# Substitutions in a minibinder against *Treponema primitia* 3-hydroxylacyl-ACP dehydratase

The starting design is an 84-residue minibinder with no reliably predicted placement on its target, the 3-hydroxylacyl-ACP dehydratase of *Treponema primitia*. All structures and binding outcomes here are computed, and none comes from an experiment.

Target sequence: MIGGNIERDELLTLLPHKGKMFLLSRILAYDTSKRTLRAEYDITRDCLFYDPELGGVPAWVSFEFMAQSISSLSGLVSRERGEPPKLGCILSVSNMEIKRPLLKAGTTVCIDVNKDCMVEGVFSFDCTVSLDGTEAVAAKLMVMDVDDLSIFTKGA

Starting design: FYYVLSFNSVDSSKEKSSDKRKLAEALLLNVFFRPLVDEKDLSDEQLRRLARFALKLAKKIESGEMDFEEAARELREFFAEVVQ

Computed backbone of the complex, before any changes:
Amino acid sequence: MIGGNIERDELLTLLPHKGKMFLLSRILAYDTSKRTLRAEYDITRDCLFYDPELGGVPAWVSFEFMAQSISSLSGLVSRERGEPPKLGCILSVSNMEIKRPLLKAGTTVCIDVNKDCMVEGVFSFDCTVSLDGTEAVAAKLMVMDVDDLSIFTKGA
Amino acid sequence: FYYVLSFNSVDSSKEKSSDKRKLAEALLLNVFFRPLVDEKDLSDEQLRRLARFALKLAKKIESGEMDFEEAARELREFFAEVVQ
Repeated sequence: MIGGNIERDELLTLLPHKGKMFLLSRILAYDTSKRTLRAEYDITRDCLFYDPELGGVPAWVSFEFMAQSISSLSGLVSRERGEPPKLGCILSVSNMEIKRPLLKAGTTVCIDVNKDCMVEGVFSFDCTVSLDGTEAVAAKLMVMDVDDLSIFTKGA
Repeated sequence: FYYVLSFNSVDSSKEKSSDKRKLAEALLLNVFFRPLVDEKDLSDEQLRRLARFALKLAKKIESGEMDFEEAARELREFFAEVVQ
């Protein structure tokens, strides 16, 4: 299914939980068959990871934007199937390149996540974060759905 | 949403110190900070305090002052203090 233009209120319904750490502002476009998604995040002084000494958000936070974009795409796939949202797990972040170290306040960044391949339930995504049409961050994320997070939250 | 990051550096000679700091910050925020935050109904002030502390710990990992397991322990202890 191809679609887009999901505002924040609907976007929050796609997630398995509604933590205050969900950052994405909206979804612009998605394709659940190809497993691609484009999202936006508005950089303001109220952002959770805003650094007032830098005047923006440090670009390394971008892997979180990428992860949340993949989670949103997974939620759209689940909704298409009439299933509840699934919890996700990032197995690795690799080849992370930061071309712009700062995401300046007053701008909106664009996040693109595109499935590269899937093997035995593990998805590989090529991800970018762009500022003013110029790539600022790129990374490859390997992810999978999980049924239960108790082994991660109680493992201490 | 919950994270498990790979710490297996296959070729650390390809990673620059700046990249290692960014990975350490990501690991702190996603492996240990995010699960703690998602389990509690925290105020915006509490969230900001935890985020600032995690960023500080990431700088210590990069400098070699602290390793990842030590930083994770410090973050869990600080979280318990913040939510009391």

Each variant is built on and compared with the template, the best design up to that point.

## 1. S6T+E25D+L29K+F33V

With S6T+E25D+L29K+F33V, the modelled interface deteriorates. Binder position 6 lies in a loop and the others in helix 1. Neither design docks convincingly, so contacts cannot explain the result, and the starting design remains the template.

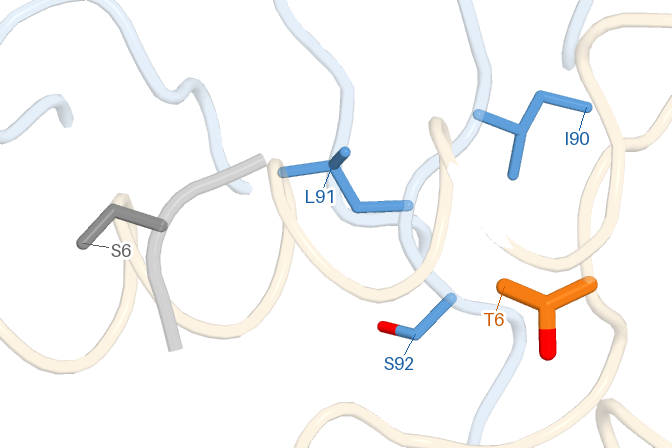
S6T near target Ile90, Leu91 and Ser92, with the old binder overlaid on the new pose (old side chain gray, new orange, target residues blue). Only one of the repeated predictions is pictured each time, with dashes for its possible hydrogen bonds; the text counts only contacts that most of the models share.

## 2. A26F+R34E+L47F

A26F+R34E+L47F also worsens the modelled interface and is discarded. It adds an aromatic ring to each of helices 1 and 2 and reverses a charge in helix 1, but the binder's placement stays too uncertain to interpret.

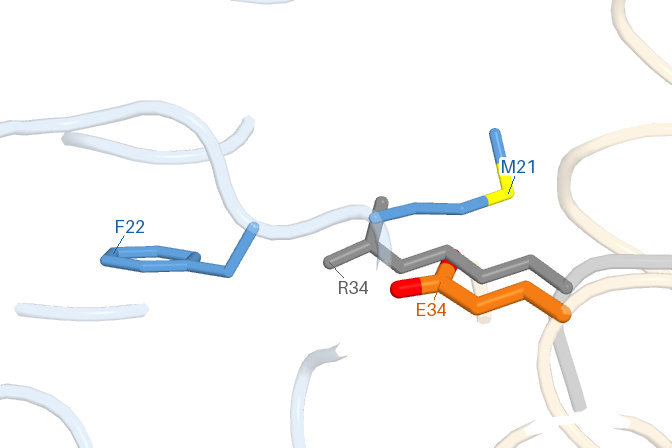
R34E near target Met21 and Phe22, with the old binder overlaid on the new pose.

## 3. R52F

R52F leaves the modelled interface essentially unchanged, and the template stands. The new ring on helix 2 finds no consistent partner on the target, which may explain its lack of effect.

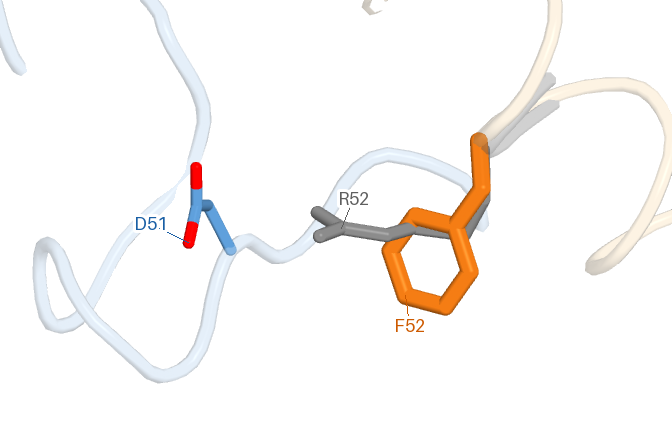
R52F with target Asp51.

## 4. L29K

Under L29K alone, the modelled interface deteriorates, so the leucine stays. Helix 1 trades a hydrophobic side chain for a charged one, but there is no dependable pose to show why that matters.

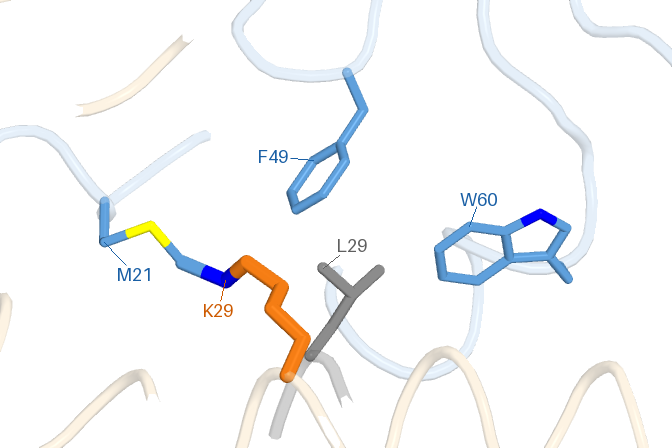
L29K with target Met21, Phe49 and Trp60.

## 5. F1W

F1W improves the modelled interface greatly and gives a new template. The previous design had no settled placement; now the binder's N-terminal Trp1 grazes target Pro16, His17, Ser71, Leu87 and Gly88. The larger indole ring may help locate the loop, although such light contacts do not fully explain the gain.

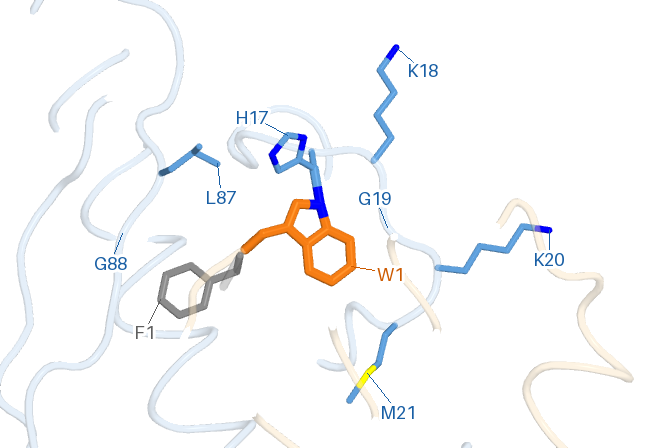
F1W with target His17 through Met21, Leu87 and Gly88.

## 6. L5M

The modelled interface improves with L5M, which is carried forward. In the binder's loop, Met5 keeps leucine's backbone hydrogen bond with target Ile90 and adds packing against target Cys89 and Phe152. Binder Leu23 also meets target Met96, and binder Leu55 meets target Trp60, so the benefit may be spread across the site.

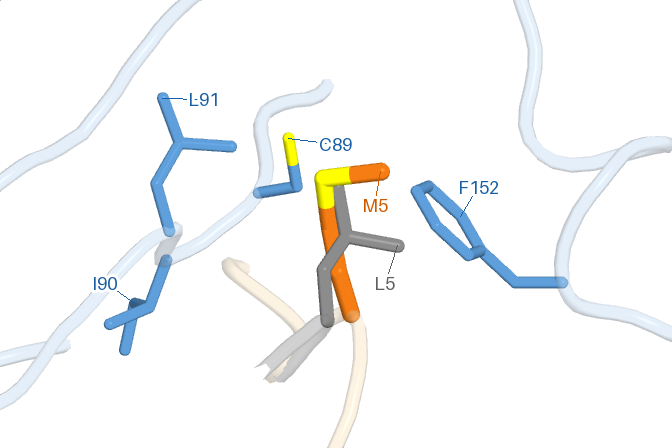
L5M with target Cys89, Ile90, Leu91 and Phe152.

## 7. A26I

A26I, in helix 1, improves the modelled interface and joins the template. The alanine lay against target Phe63, whereas the larger isoleucine rests on target Trp60. Binder Leu23, Leu27 and Asn30 gain packing on target Ile98, Met96 and Trp60, respectively, while binder Lys22, Glu25 and Leu29 lose contacts. The helix appears to present a better-matched face to this hydrophobic surface.

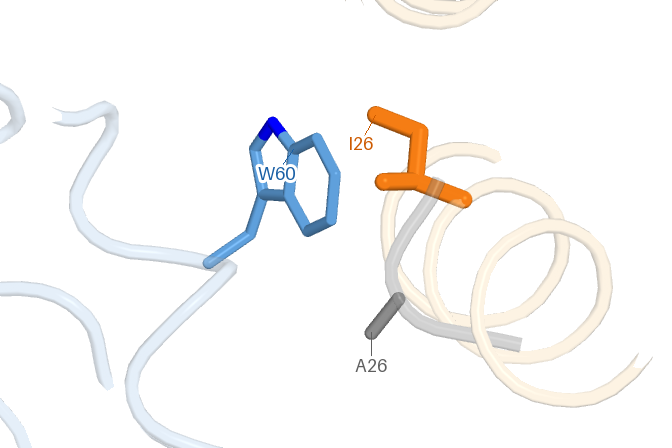
A26I beside target Trp60, with the old binder overlaid on the new pose.

## 8. L55F

With L55F, the modelled interface deteriorates sharply. Binder Leu55, in helix 2, nestles among target Phe49, Asp51, Pro58 and Trp60; with phenylalanine, the binder can no longer be placed reliably. The rigid ring is probably too bulky for this site, and leucine is retained.

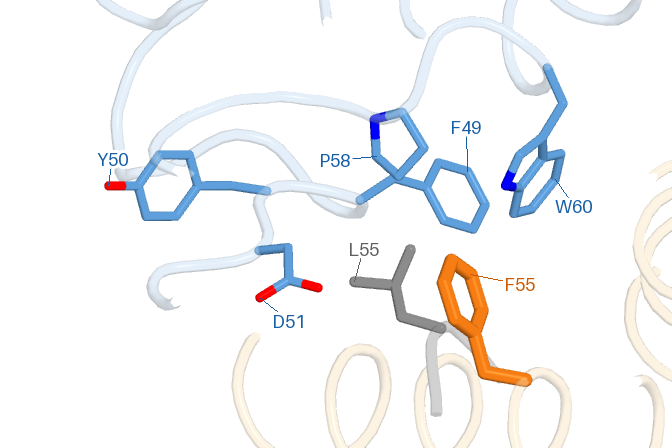
L55F with target Phe49, Asp51, Pro58 and Trp60.

## 9. R34H

R34H causes a large deterioration in the modelled interface and is rejected. Binder Arg34, in helix 1, forms a salt bridge with target Glu64, while the shorter, mostly neutral histidine lies against target Met21 instead. The binder shifts, gaining loop contacts but losing helix 1 packing on target Trp60, Met96 and Ile98. The salt bridge plausibly holds this helix in position.

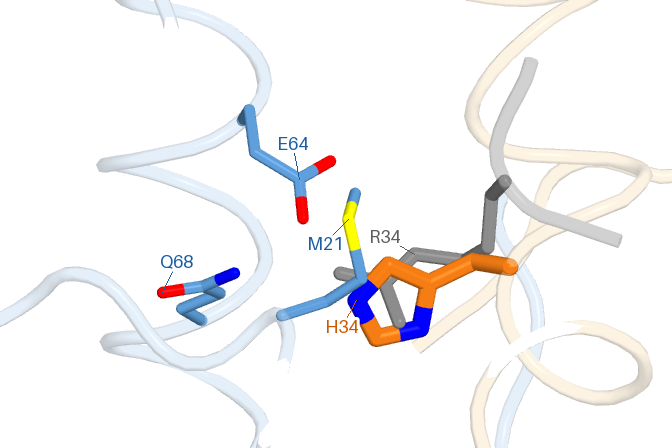
R34H with target Met21, Glu64 and Gln68.

## 10. Y2F+S6T+V10S

The loop substitutions Y2F+S6T+V10S make the modelled interface much worse and are not kept. Lacking tyrosine's hydroxyl, binder Phe2 loses the hydrogen bond to target Glu64 and moves from target Ala67, Gly88 and Ile90 to target Leu149 and Phe152. Binder Thr6 loses serine's hydrogen bond to the target Leu91 backbone, and binder Ser10 gives up valine's contact with target Met96. Helix 1 also repacks, and no single substitution can be blamed.

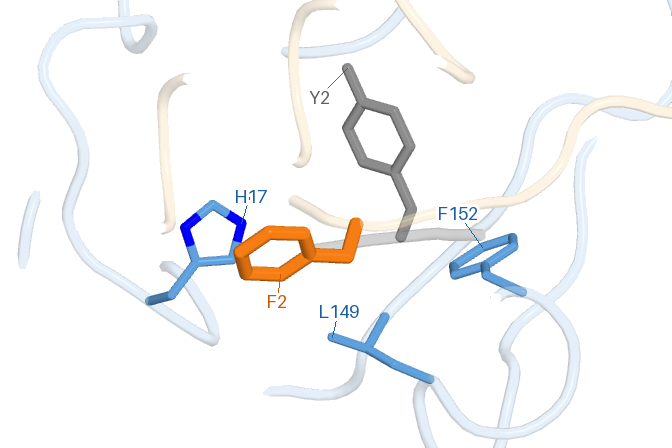
Y2F near target His17, Leu149 and Phe152, with the old binder overlaid on the new pose.

## 11. Y3L+V10M+L55I

The modelled interface deteriorates with Y3L+V10M+L55I, leaving the template unchanged. Binder Leu3 lacks tyrosine's backbone hydrogen bond with target Ile90 and its packing on target Leu149, while binder Met10 only brushes target Asn95 and Met96. Binder Ile55 still contacts target Phe49 and Asp51 but not Pro58 or Trp60. Branching nearer the backbone may fit this site poorly, though that change is not isolated.

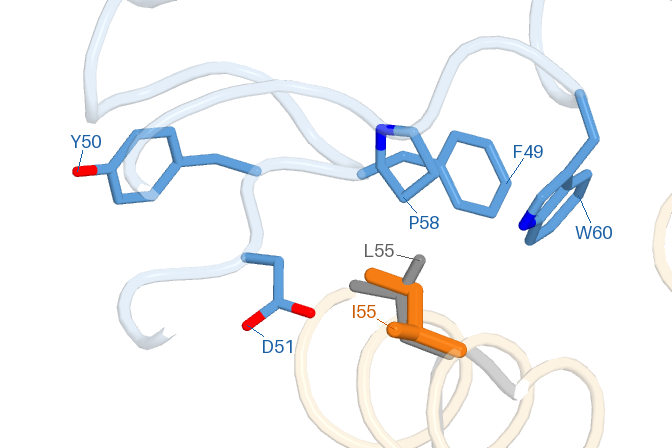
L55I with target Phe49, Asp51, Pro58 and Trp60.

## 12. S6Q+V10A+V31D+L55T

S6Q+V10A+V31D+L55T degrades the modelled interface severely and is dropped. Binder Gln6 makes backbone hydrogen bonds with target Leu91 and Val93, but binder Ala10 and Asp31 lose the valines' packing on target Met96 and Phe63, respectively. Binder Thr55 merely skims the site that leucine filled. Lost hydrophobic contact probably outweighs the added backbone pairing.

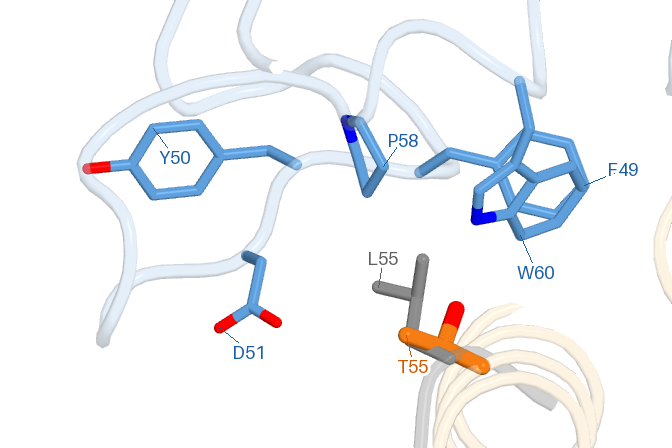
L55T with target Phe49, Asp51, Pro58 and Trp60.

## 13. S6E+V10S+N30L

With S6E+V10S+N30L, the modelled interface improves, and all three enter the template. Binder Leu30 gives up asparagine's hydrogen bond to target Glu64, keeps contact with target Trp60 and adds target Phe49, aromatic partners that should suit leucine. Binder Glu6 pairs its backbone with target Val93, replacing serine's bond to target Leu91. Binder Ser10 again has no lasting contact and may simply be tolerated; the individual contributions are unresolved.

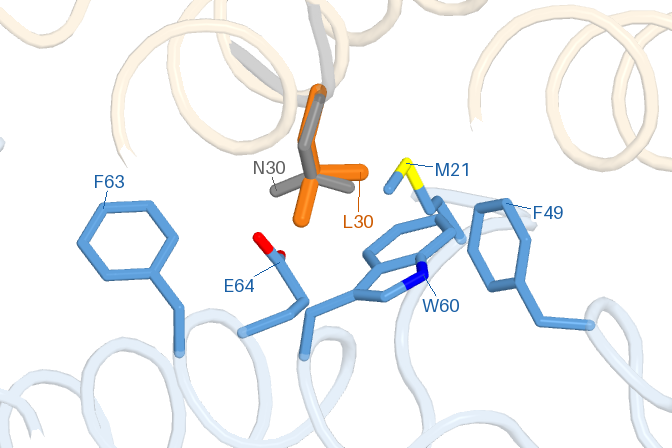
N30L with target Phe49, Trp60, Phe63 and Glu64.

## 14. F33E

After F33E, the modelled interface deteriorates greatly, so phenylalanine stays. Binder Phe33, in helix 1, covers target Met21 and Phe49, whereas glutamate holds no stable contact. The binder moves, and helix 1 loses packing on target Trp60, Met96 and Ile98. A carboxylate seems ill suited to this nonpolar patch.

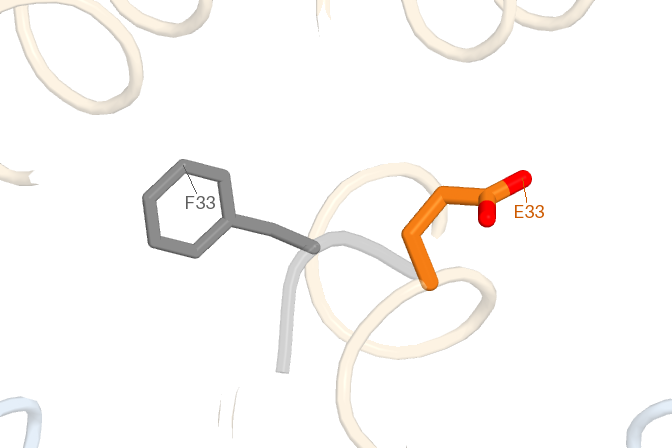
F33E, with the old binder overlaid on the new pose and no target residue near enough to draw.

## 15. Y2F+V4P+M5L+A54L

Y2F+V4P+M5L+A54L improves the modelled interface and becomes the template. In helix 2, binder Leu54 reaches target Phe49 and Trp60, where alanine had no regular contact, although binder Leu30 releases target Phe49. The binder's restored Leu5 packs against target Phe63 and Val93, whereas methionine had come to touch target Leu91 only lightly. Binder positions 2 and 4 make glancing contacts before and after. The new leucine packing is a plausible but unisolated cause, and the preference at position 5 may depend on its surroundings.

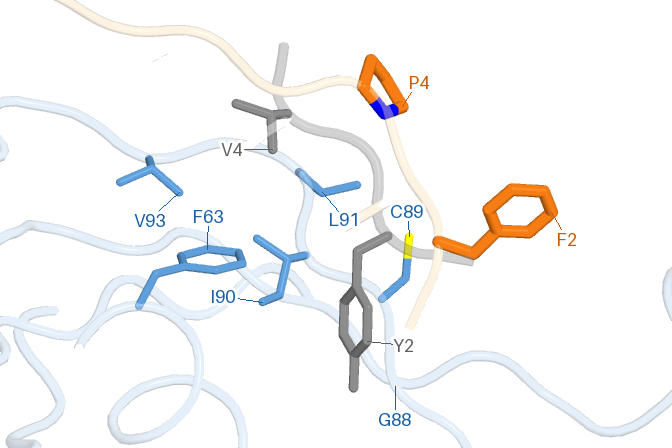
Y2F and V4P with target Phe63, Gly88 through Leu91, and Val93.

## 16. L30R

L30R brings a steep deterioration in the modelled interface and is not adopted. Binder Arg30 exchanges leucine's packing on target Trp60 for contact with target Phe63 and a salt bridge with target Glu64. Meanwhile, binder Glu6 loses its backbone bond with target Val93, and binder Phe7 leaves target Met96. Accommodating the long, charged side chain apparently costs more than the salt bridge returns.

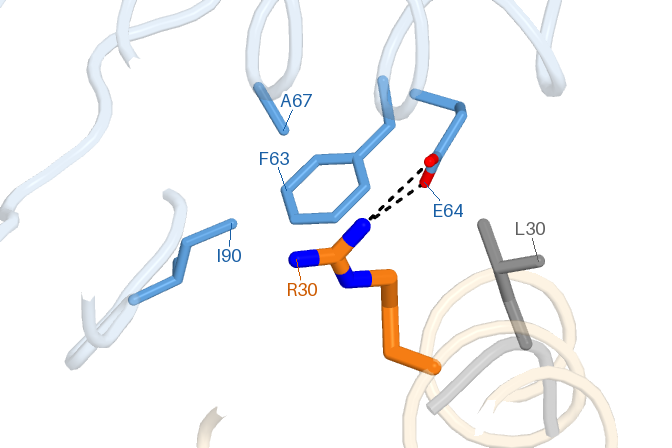
L30R near target Phe63, Glu64, Ala67 and Ile90, with the old binder overlaid on the new pose.

## The final design and what the target favors

Variant 15 is the best overall, with a confidently modelled interface that is greatly improved over the start. Its net substitutions are F1W+Y2F+V4P+S6E+V10S+A26I+N30L+A54L.

Final design: WFYPLEFNSSDSSKEKSSDKRKLAEILLLLVFFRPLVDEKDLSDEQLRRLARFLLKLAKKIESGEMDFEEAARELREFFAEVVQ

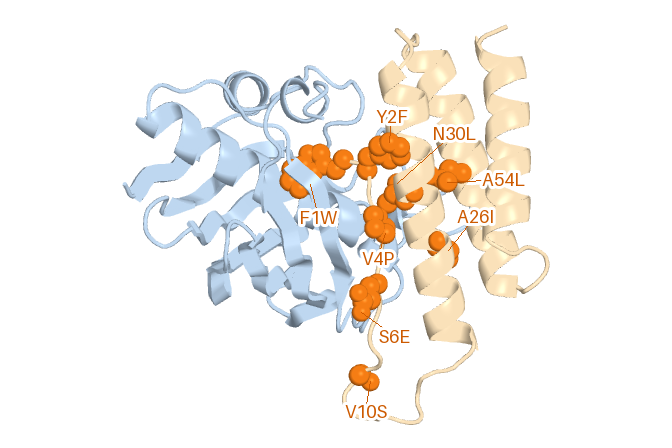
The final complex, with the target pale blue, the binder pale orange and side chains that differ from the start as orange spheres.

The predictions favor aliphatic side chains over target Phe49, Trp60 and Phe63, supplied by binder Leu5, Ile26, Leu27, Leu30, Val31, Leu54 and Leu55. Binder Phe33 extends this hydrophobic cover to target Met21, and binder Leu23 to target Met96 and Ile98. In the N-terminal loop, they favor a large aromatic Trp1, which ends up against target Ser71, Gly88, Ile90 and Val143, and a backbone at position 6 that pairs with target Val93.

Complementary charges accompany this core. Binder Arg34 pairs with target Glu64, binder Asp44 with target Lys20, and binder Lys59 with target Asp51 and Glu53, though only the first pairing is probed by substitution.

The predictions disfavor histidine at binder position 34, arginine at 30, glutamate at 33 and phenylalanine at 55, where variants carrying isoleucine or threonine also fare worse. In these models, an added hydrogen bond or salt bridge does not make up for disrupted hydrophobic packing.